The target is a DUF2750 domain-containing protein from Bacillus.

Target sequence: MNEKELEMTLKLDPEKRYRYFIKKVVDYEEVWSLSNDKGWAISEDDNGTIQLHFWPTEEHAKQCSIEKWKGTYPESISLEDFVENWLPGMLEDKVGISIFFNNIDSVSIPISQVLSDIKDELENY

Starting nanobody (VHH), numbered sequentially along the chain: QLQLVESGGGLVQAGGSMRLSCAASRNIVSLEVGWHRQAPGKQRELVAKILRGKTYYADSVKGRFTISRDNTKNTVYLQMNSLKVEDTAVYYCAAFIVWLRETYWGQGTQVTVSS

Every structure and outcome here is a computed prediction, and none has been tested in the lab.

## Round 1: Arg101Trp

For this binder, Arg101Trp is predicted to hinder binding. In the starting design, Arg101 in the binder's CDR3 loop forms a salt bridge with the target's Glu75, hydrogen-bonds to the backbone of Asn36 and rests against Trp40.

With tryptophan there, the nanobody can no longer be placed reliably on the target, so there are no new contacts to compare. One possibility is that the broad, rigid double ring fits poorly where a flexible arginine lies comfortably. The starting design remains the running best.

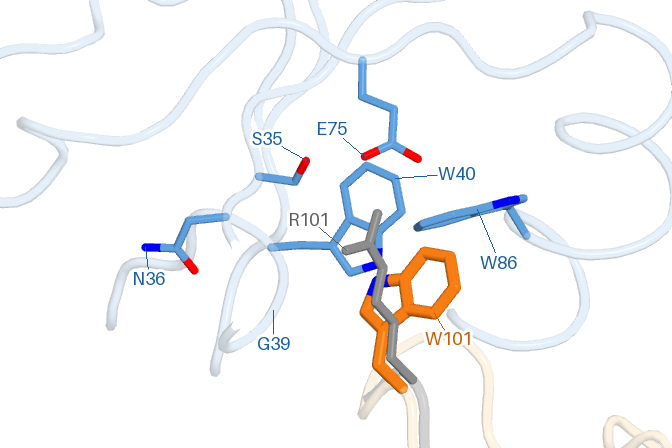
Arg101Trp laid onto the earlier design's pose, with the old side chain in gray, the new one in orange and target residues, including Asn36, Trp40 and Glu75, in blue. In every panel, a dashed line is a polar contact in that particular model; the text follows the consensus of the predictions, so the two can differ.

## Round 2: Ser30His

With Ser30His, predicted affinity for the target improves. The small serine in CDR1 sits against the target's Gly89, in a helical stretch. Histidine keeps that contact, extends over Asn85 and Pro88, and hydrogen-bonds to the backbone of Glu84. Its flat ring probably helps by covering surface that serine is too short to reach.

Other binder residues adjust: Arg52 trades its contact with the target's Pro88 for Asn85, and Trp99 trades Leu52 for Trp86. His30 is carried forward.

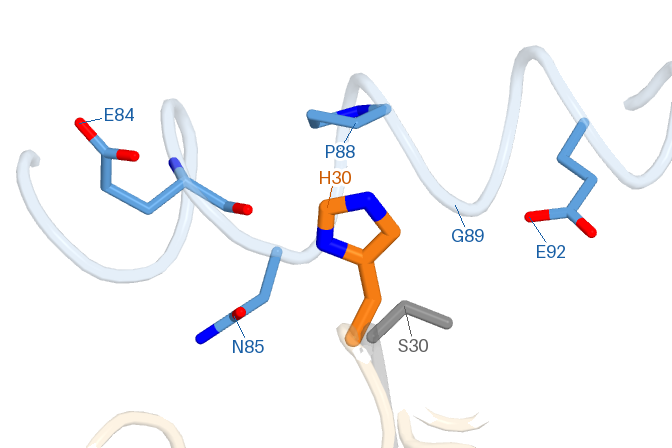
Ser30His beside target residues Glu84, Asn85, Pro88 and Gly89, with the old binder laid onto the new pose.

## Round 3: Leu51Tyr

Put simply, Leu51Tyr is predicted to make this binder stick to the target more tightly. Leu51, in CDR2, only grazes the target's Asp81 and Asn85. Tyrosine settles against both and forms a hydrogen bond with Asp81. This polar patch plausibly suits a ring tipped with a hydroxyl better than a plain hydrocarbon.

Nearby, the binder's His30 gains a hydrogen bond to Asn85, and its Arg52 shifts from leaning on the target's Glu84 to Asp81. Tyr51 joins the running best.

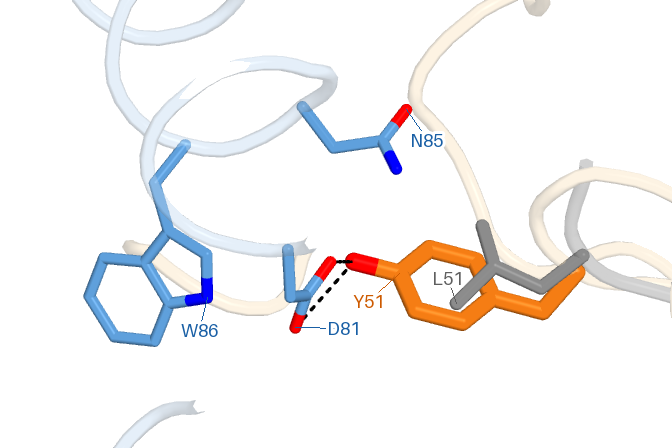
Leu51Tyr with target residues Asp81, Asn85 and Trp86.

## Round 4: Val98Pro

Given Val98Pro, the variant is expected to surpass the running best in binding the target. Valine and proline make the same contacts at this CDR3 position: a backbone hydrogen bond to the target's Trp40 and packing against Trp86. What is new is a hydrogen bond from the binder's Arg101 to the target's Ser35.

Proline's ring restricts the backbone, so it may steady the loop in a shape that suits the target, although the contacts alone cannot show this. Pro98 is kept.

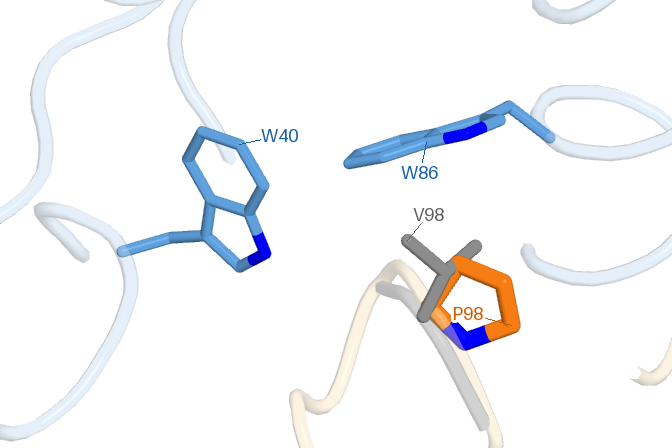
Val98Pro with target residues Trp40 and Trp86.

## Round 5: Arg52Asp

The Arg52Asp variant is modelled as a stronger binder than the running best. Before the mutation, Arg52 in CDR2 forms salt bridges with the target's Glu80 and Asp81. Aspartate gives these up and puts a negative charge near both acids, while gaining a hydrogen bond to Asn85.

Charge alone would argue against this swap. The new hydrogen bond or the shorter side chain may compensate, but the contacts do not fully explain the gain. Asp52 is carried forward alongside His30, Tyr51 and Pro98.

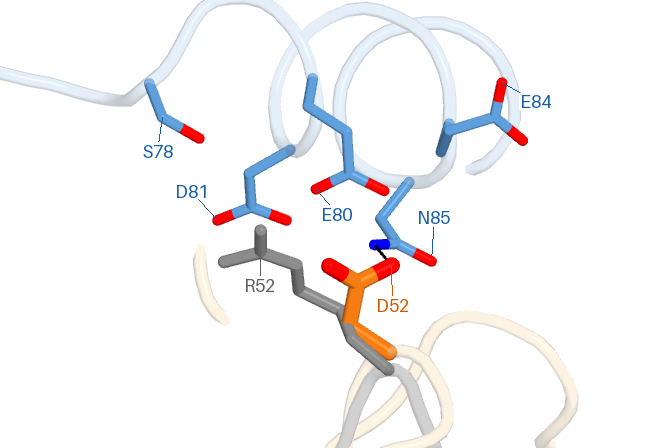
Arg52Asp with target residues including Glu80, Asp81 and Asn85.

## Round 6: Arg26Lys

It seems from the prediction that Arg26Lys, when placed in the running best, is inconsequential for binding. Arg26 in CDR1 forms a salt bridge with the target's Asp93, and lysine makes the same pairing. Both side chains are long, flexible and positively charged, so little changes at the interface. The running best keeps Arg26.

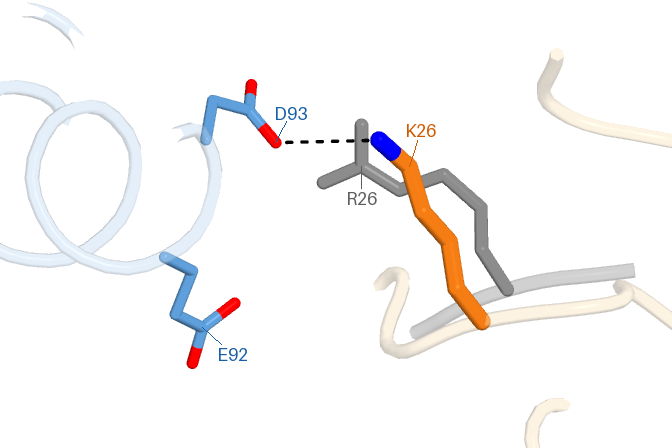
Arg26Lys with target residues Glu92 and Asp93.

## Round 7: Arg26Gln

For this binder, Arg26Gln is computed to be roughly binding-neutral. Uncharged glutamine loses the salt bridge to the target's Asp93 and finds no lasting contact in its place. That suggests the bridge contributes little, as often happens when charged groups can interact with water instead. Arg26 stays.

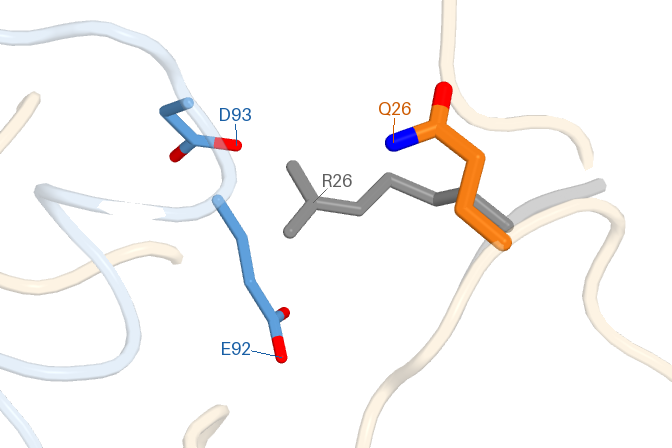
Arg26Gln with target residues Glu92 and Asp93.

## Round 8: Asn27Arg

With Asn27Arg, predicted affinity for the target holds about steady. Asn27 in CDR1 lies against the target's Glu92, and arginine preserves that contact while adding a salt bridge to it. The attraction may be offset by the cost of pinning down a long side chain and stripping water from the charges. The mutation is not carried forward.

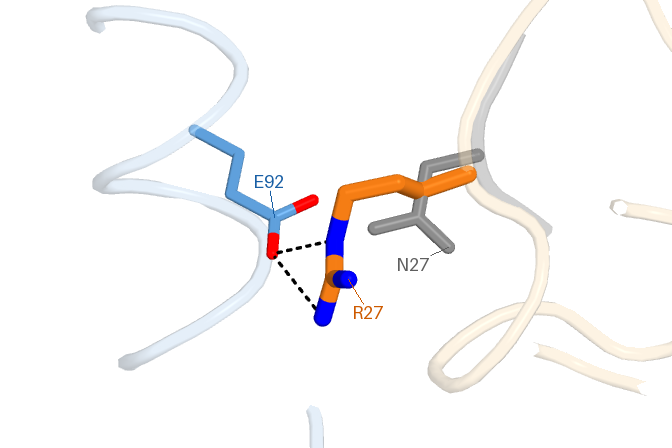
Asn27Arg with target residue Glu92.

## Round 9: Tyr51Val

Put simply, Tyr51Val is predicted to make this binder stick far less tightly. Tyrosine lies against the target's Asp81 and Asn85 and hydrogen-bonds to Asp81, whereas valine makes no persistent contact. It appears too short to span the gap, and its side chain has no polar group to offer.

The binder's Trp99 picks up a contact with Asn85, which evidently does not make up the loss. Tyr51 stays.

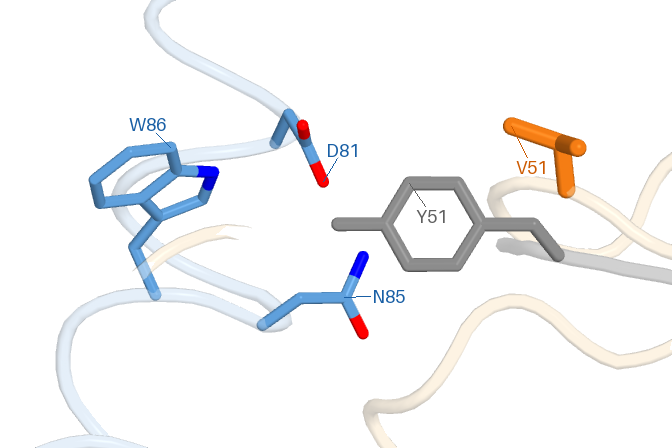
Tyr51Val with target residues Asp81, Asn85 and Trp86.

## Round 10: His30Ser

Given His30Ser, the variant is expected to fall short of the running best in binding the target. The restored serine still touches the target's Asn85 and hydrogen-bonds to its backbone, but histidine's contact with Pro88 and its bond to the Glu84 backbone are gone.

This agrees with round 2 and suggests that the ring's wider coverage still matters after the changes in CDR2 and CDR3. His30 is retained.

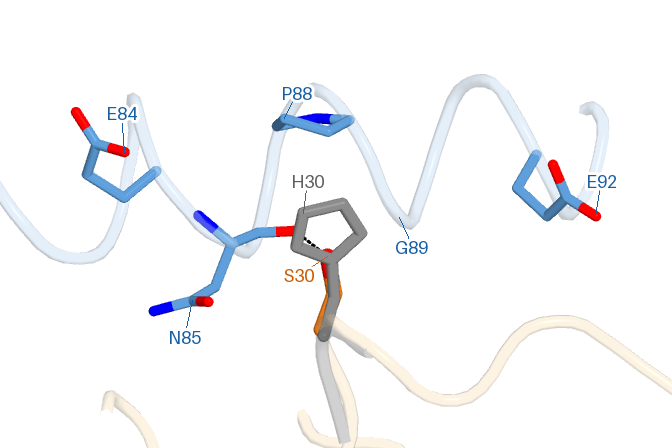
His30Ser with target residues including Glu84, Asn85 and Pro88.

## Round 11: Trp99Val

The Trp99Val variant is modelled as a much weaker binder than the running best. Trp99 in CDR3 nestles against the target's Trp86, Gly89 and Met90 and hydrogen-bonds to Asp93. Because glycine has no side chain, it can leave room on a helix for a large ring.

With valine, no dependable bound arrangement emerges. The small, branched side chain probably leaves much of that space empty, and it cannot supply the hydrogen bond. Trp99 stays.

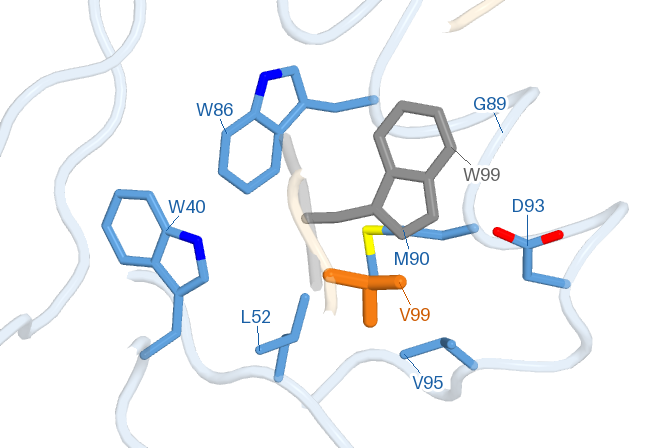
Trp99Val laid onto the earlier design's pose, with target residues including Trp86, Gly89, Met90 and Asp93.

## Round 12: Trp99Asp

Placed in the running best, Trp99Asp seems highly unfavorable to predicted binding. The nanobody's position on the target again becomes uncertain. Aspartate removes the ring that lies against the target's Trp86 and Met90, and it would bring a negative charge into a largely nonpolar site next to Asp93. Either could contribute to the loss. The running best is unchanged.

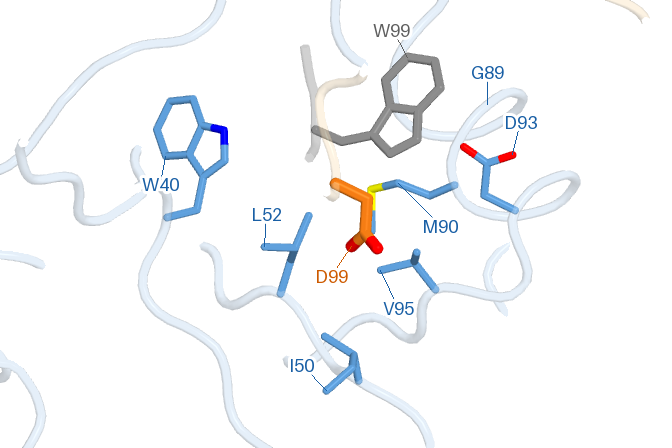
Trp99Asp laid onto the earlier design's pose, with target residues including Leu52, Gly89, Met90 and Asp93.

## Round 13: His30Tyr

For this binder, His30Tyr is predicted to be about binding-neutral. Tyrosine gives up histidine's hydrogen bonds to the target's Glu84 backbone and Asn85. It still covers Asn85 and Pro88, however, and extends to Gly89 and Glu92.

Those hydrogen bonds therefore look replaceable, provided a flat aromatic ring lies along this surface. With no clear advantage to tyrosine, His30 stays.

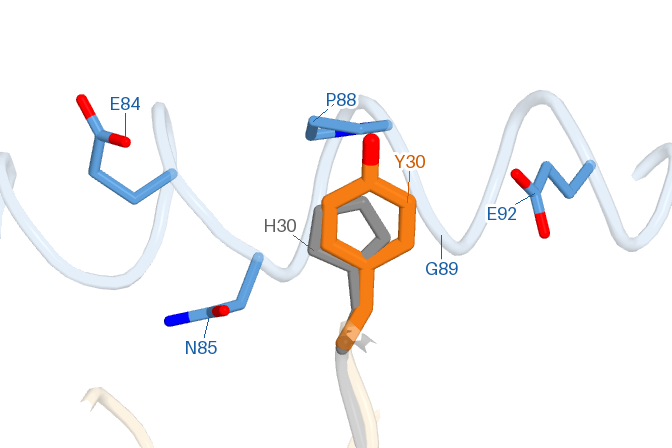
His30Tyr with target residues Glu84, Asn85, Pro88, Gly89 and Glu92.

## Round 14: Val29Ala

With Val29Ala, computed affinity for the target is essentially maintained. Val29 in CDR1 makes only glancing contact with the target's Asn85, and the same is true of alanine. Trimming this side chain presumably removes little that the interface uses. The running best keeps Val29.

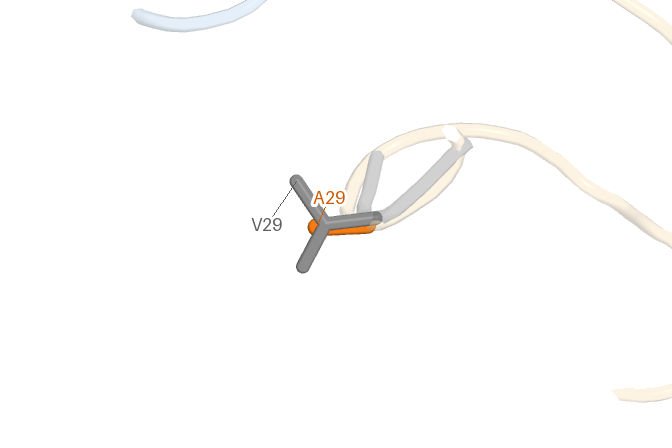
Val29Ala, with no target residue near enough to be drawn.

## Round 15: His30Met

Put simply, His30Met is expected to make this binder stick much less tightly. Methionine touches the target's Asn85, Pro88 and Gly89, but lacks histidine's hydrogen bonds to Asn85 and the Glu84 backbone. The binder's Trp99 also gains a contact with Asn85.

Tyrosine loses the same bonds without penalty, so they cannot be the whole explanation. A flexible chain may be a poor substitute for a rigid ring here, though the contacts do not account for so large a drop. His30 is retained.

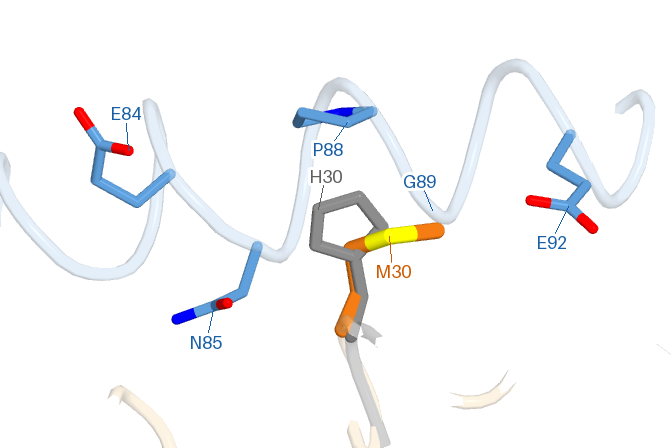
His30Met with target residues including Glu84, Asn85, Pro88 and Gly89.

## Round 16: Tyr51Leu

Given Tyr51Leu, the variant is expected to fall far short of the running best in binding the target. The original leucine only brushes the target's Asp81 and Asn85, and the hydrogen bond to Asp81 disappears. The binder's Asp52 no longer sits near the like-charged Glu80 of the target, but that does not rescue the variant.

As with valine, the likely problem is the loss of tyrosine's reach, ring and hydroxyl, whose separate roles these mutations cannot distinguish. Tyr51 stays.

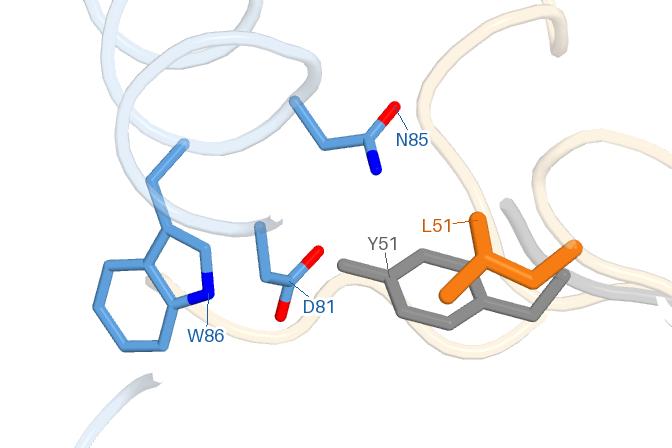
Tyr51Leu with target residues Asp81, Asn85 and Trp86.

## Round 17: Arg101Tyr

The Arg101Tyr variant is little different from the running best in predicted binding. Arginine's salt bridge to the target's Glu75 is lost, along with its hydrogen bonds to Ser35 and the Asn36 backbone. Tyrosine keeps the contacts with Gly39 and Trp40 and spreads onto the neighboring Asp37 and Lys38.

Broader packing apparently can stand in for the polar contacts. Tryptophan's loss in round 1 may therefore reflect shape more than charge, although it comes in a different background. Arg101 is kept.

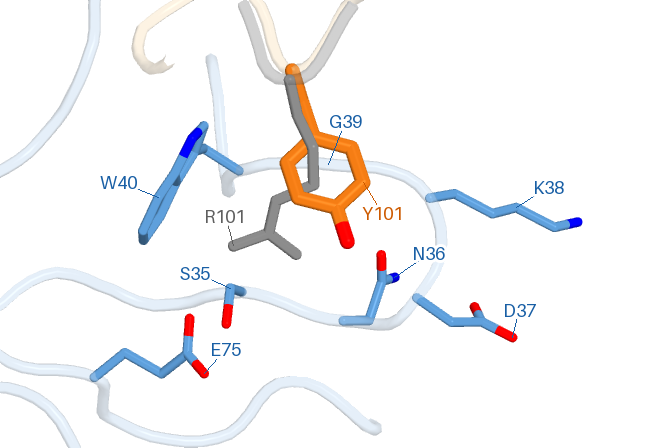
Arg101Tyr with target residues Ser35 through Trp40, and Glu75.

## Round 18: Trp99Met

It seems from the prediction that Trp99Met is strongly unfavorable to binding. Methionine is fairly large and nonpolar, yet the variant has no trustworthy placement on the target. Hydrophobicity alone appears insufficient to replace tryptophan's broad face against the target's Trp86, Gly89 and Met90 and its hydrogen bond to Asp93. Trp99 stays.

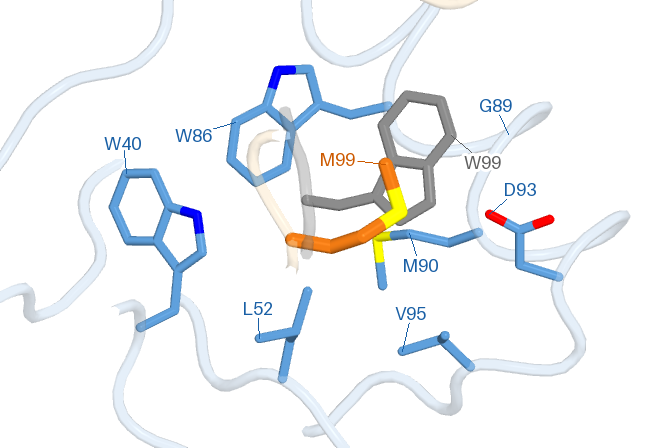
Trp99Met laid onto the earlier design's pose, with target residues including Trp86, Gly89, Met90 and Asp93.

## Round 19: Trp99Arg

For this binder, Trp99Arg is predicted to hinder binding severely. Arginine could in principle pair with the target's Asp93, but no convincing complex results. Length and a hydrogen-bond donor seem unable to substitute for the ring that sits against Trp86, Gly89 and Met90, and a charge may be costly to bury there. The running best keeps Trp99.

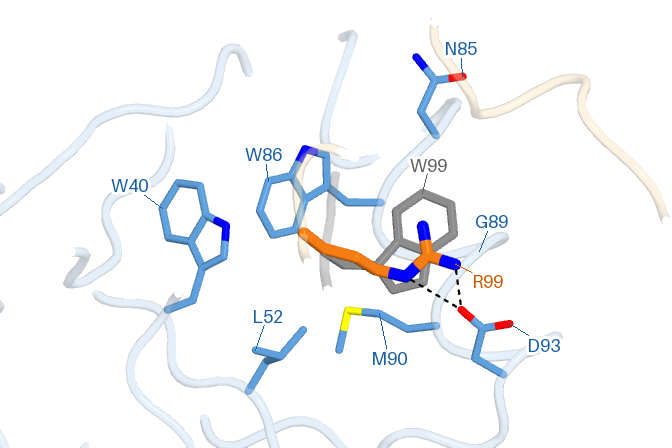
Trp99Arg with target residues including Trp86, Gly89, Met90 and Asp93.

## What this target wants

The best design overall is Ser30His+Leu51Tyr+Arg52Asp+Val98Pro. It is predicted to bind far better than the starting design, and its interface is modelled with confidence.

Its sequence: QLQLVESGGGLVQAGGSMRLSCAASRNIVHLEVGWHRQAPGKQRELVAKIYDGKTYYADSVKGRFTISRDNTKNTVYLQMNSLKVEDTAVYYCAAFIPWLRETYWGQGTQVTVSS

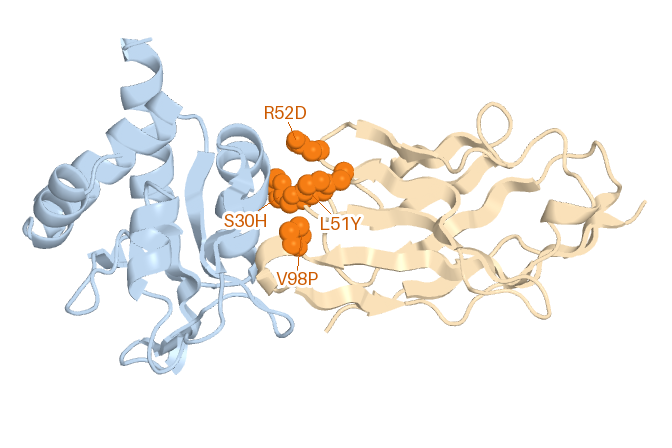
The whole final complex, with the target in pale blue, the binder in pale orange and the side chains that differ from the start as orange spheres.

The predictions favor aromatic side chains laid along the target's helical surface from Asp81 to Asp93. Binder position 99 calls for tryptophan against Trp86, Gly89 and Met90. Position 51 favors tyrosine, which reaches Asp81 and Asn85, and position 30 favors a ring over Asn85 and Pro88, with histidine and tyrosine about equal.

Around that core, the predictions prefer proline to valine at binder position 98, and aspartate to arginine at 52 despite the acidic neighbors. Arginine and tyrosine both serve at 101, beside the target's Trp40 loop. Positions 26, 27 and 29 tolerate the changes tried.

The predicted choices to avoid are valine, aspartate, methionine or arginine at 99, leucine or valine at 51, serine or methionine at 30, and tryptophan at 101. Salt bridges are a poor guide here: although the site is rich in acidic residues, the predictions reward well-fitted rings more consistently than opposite charges.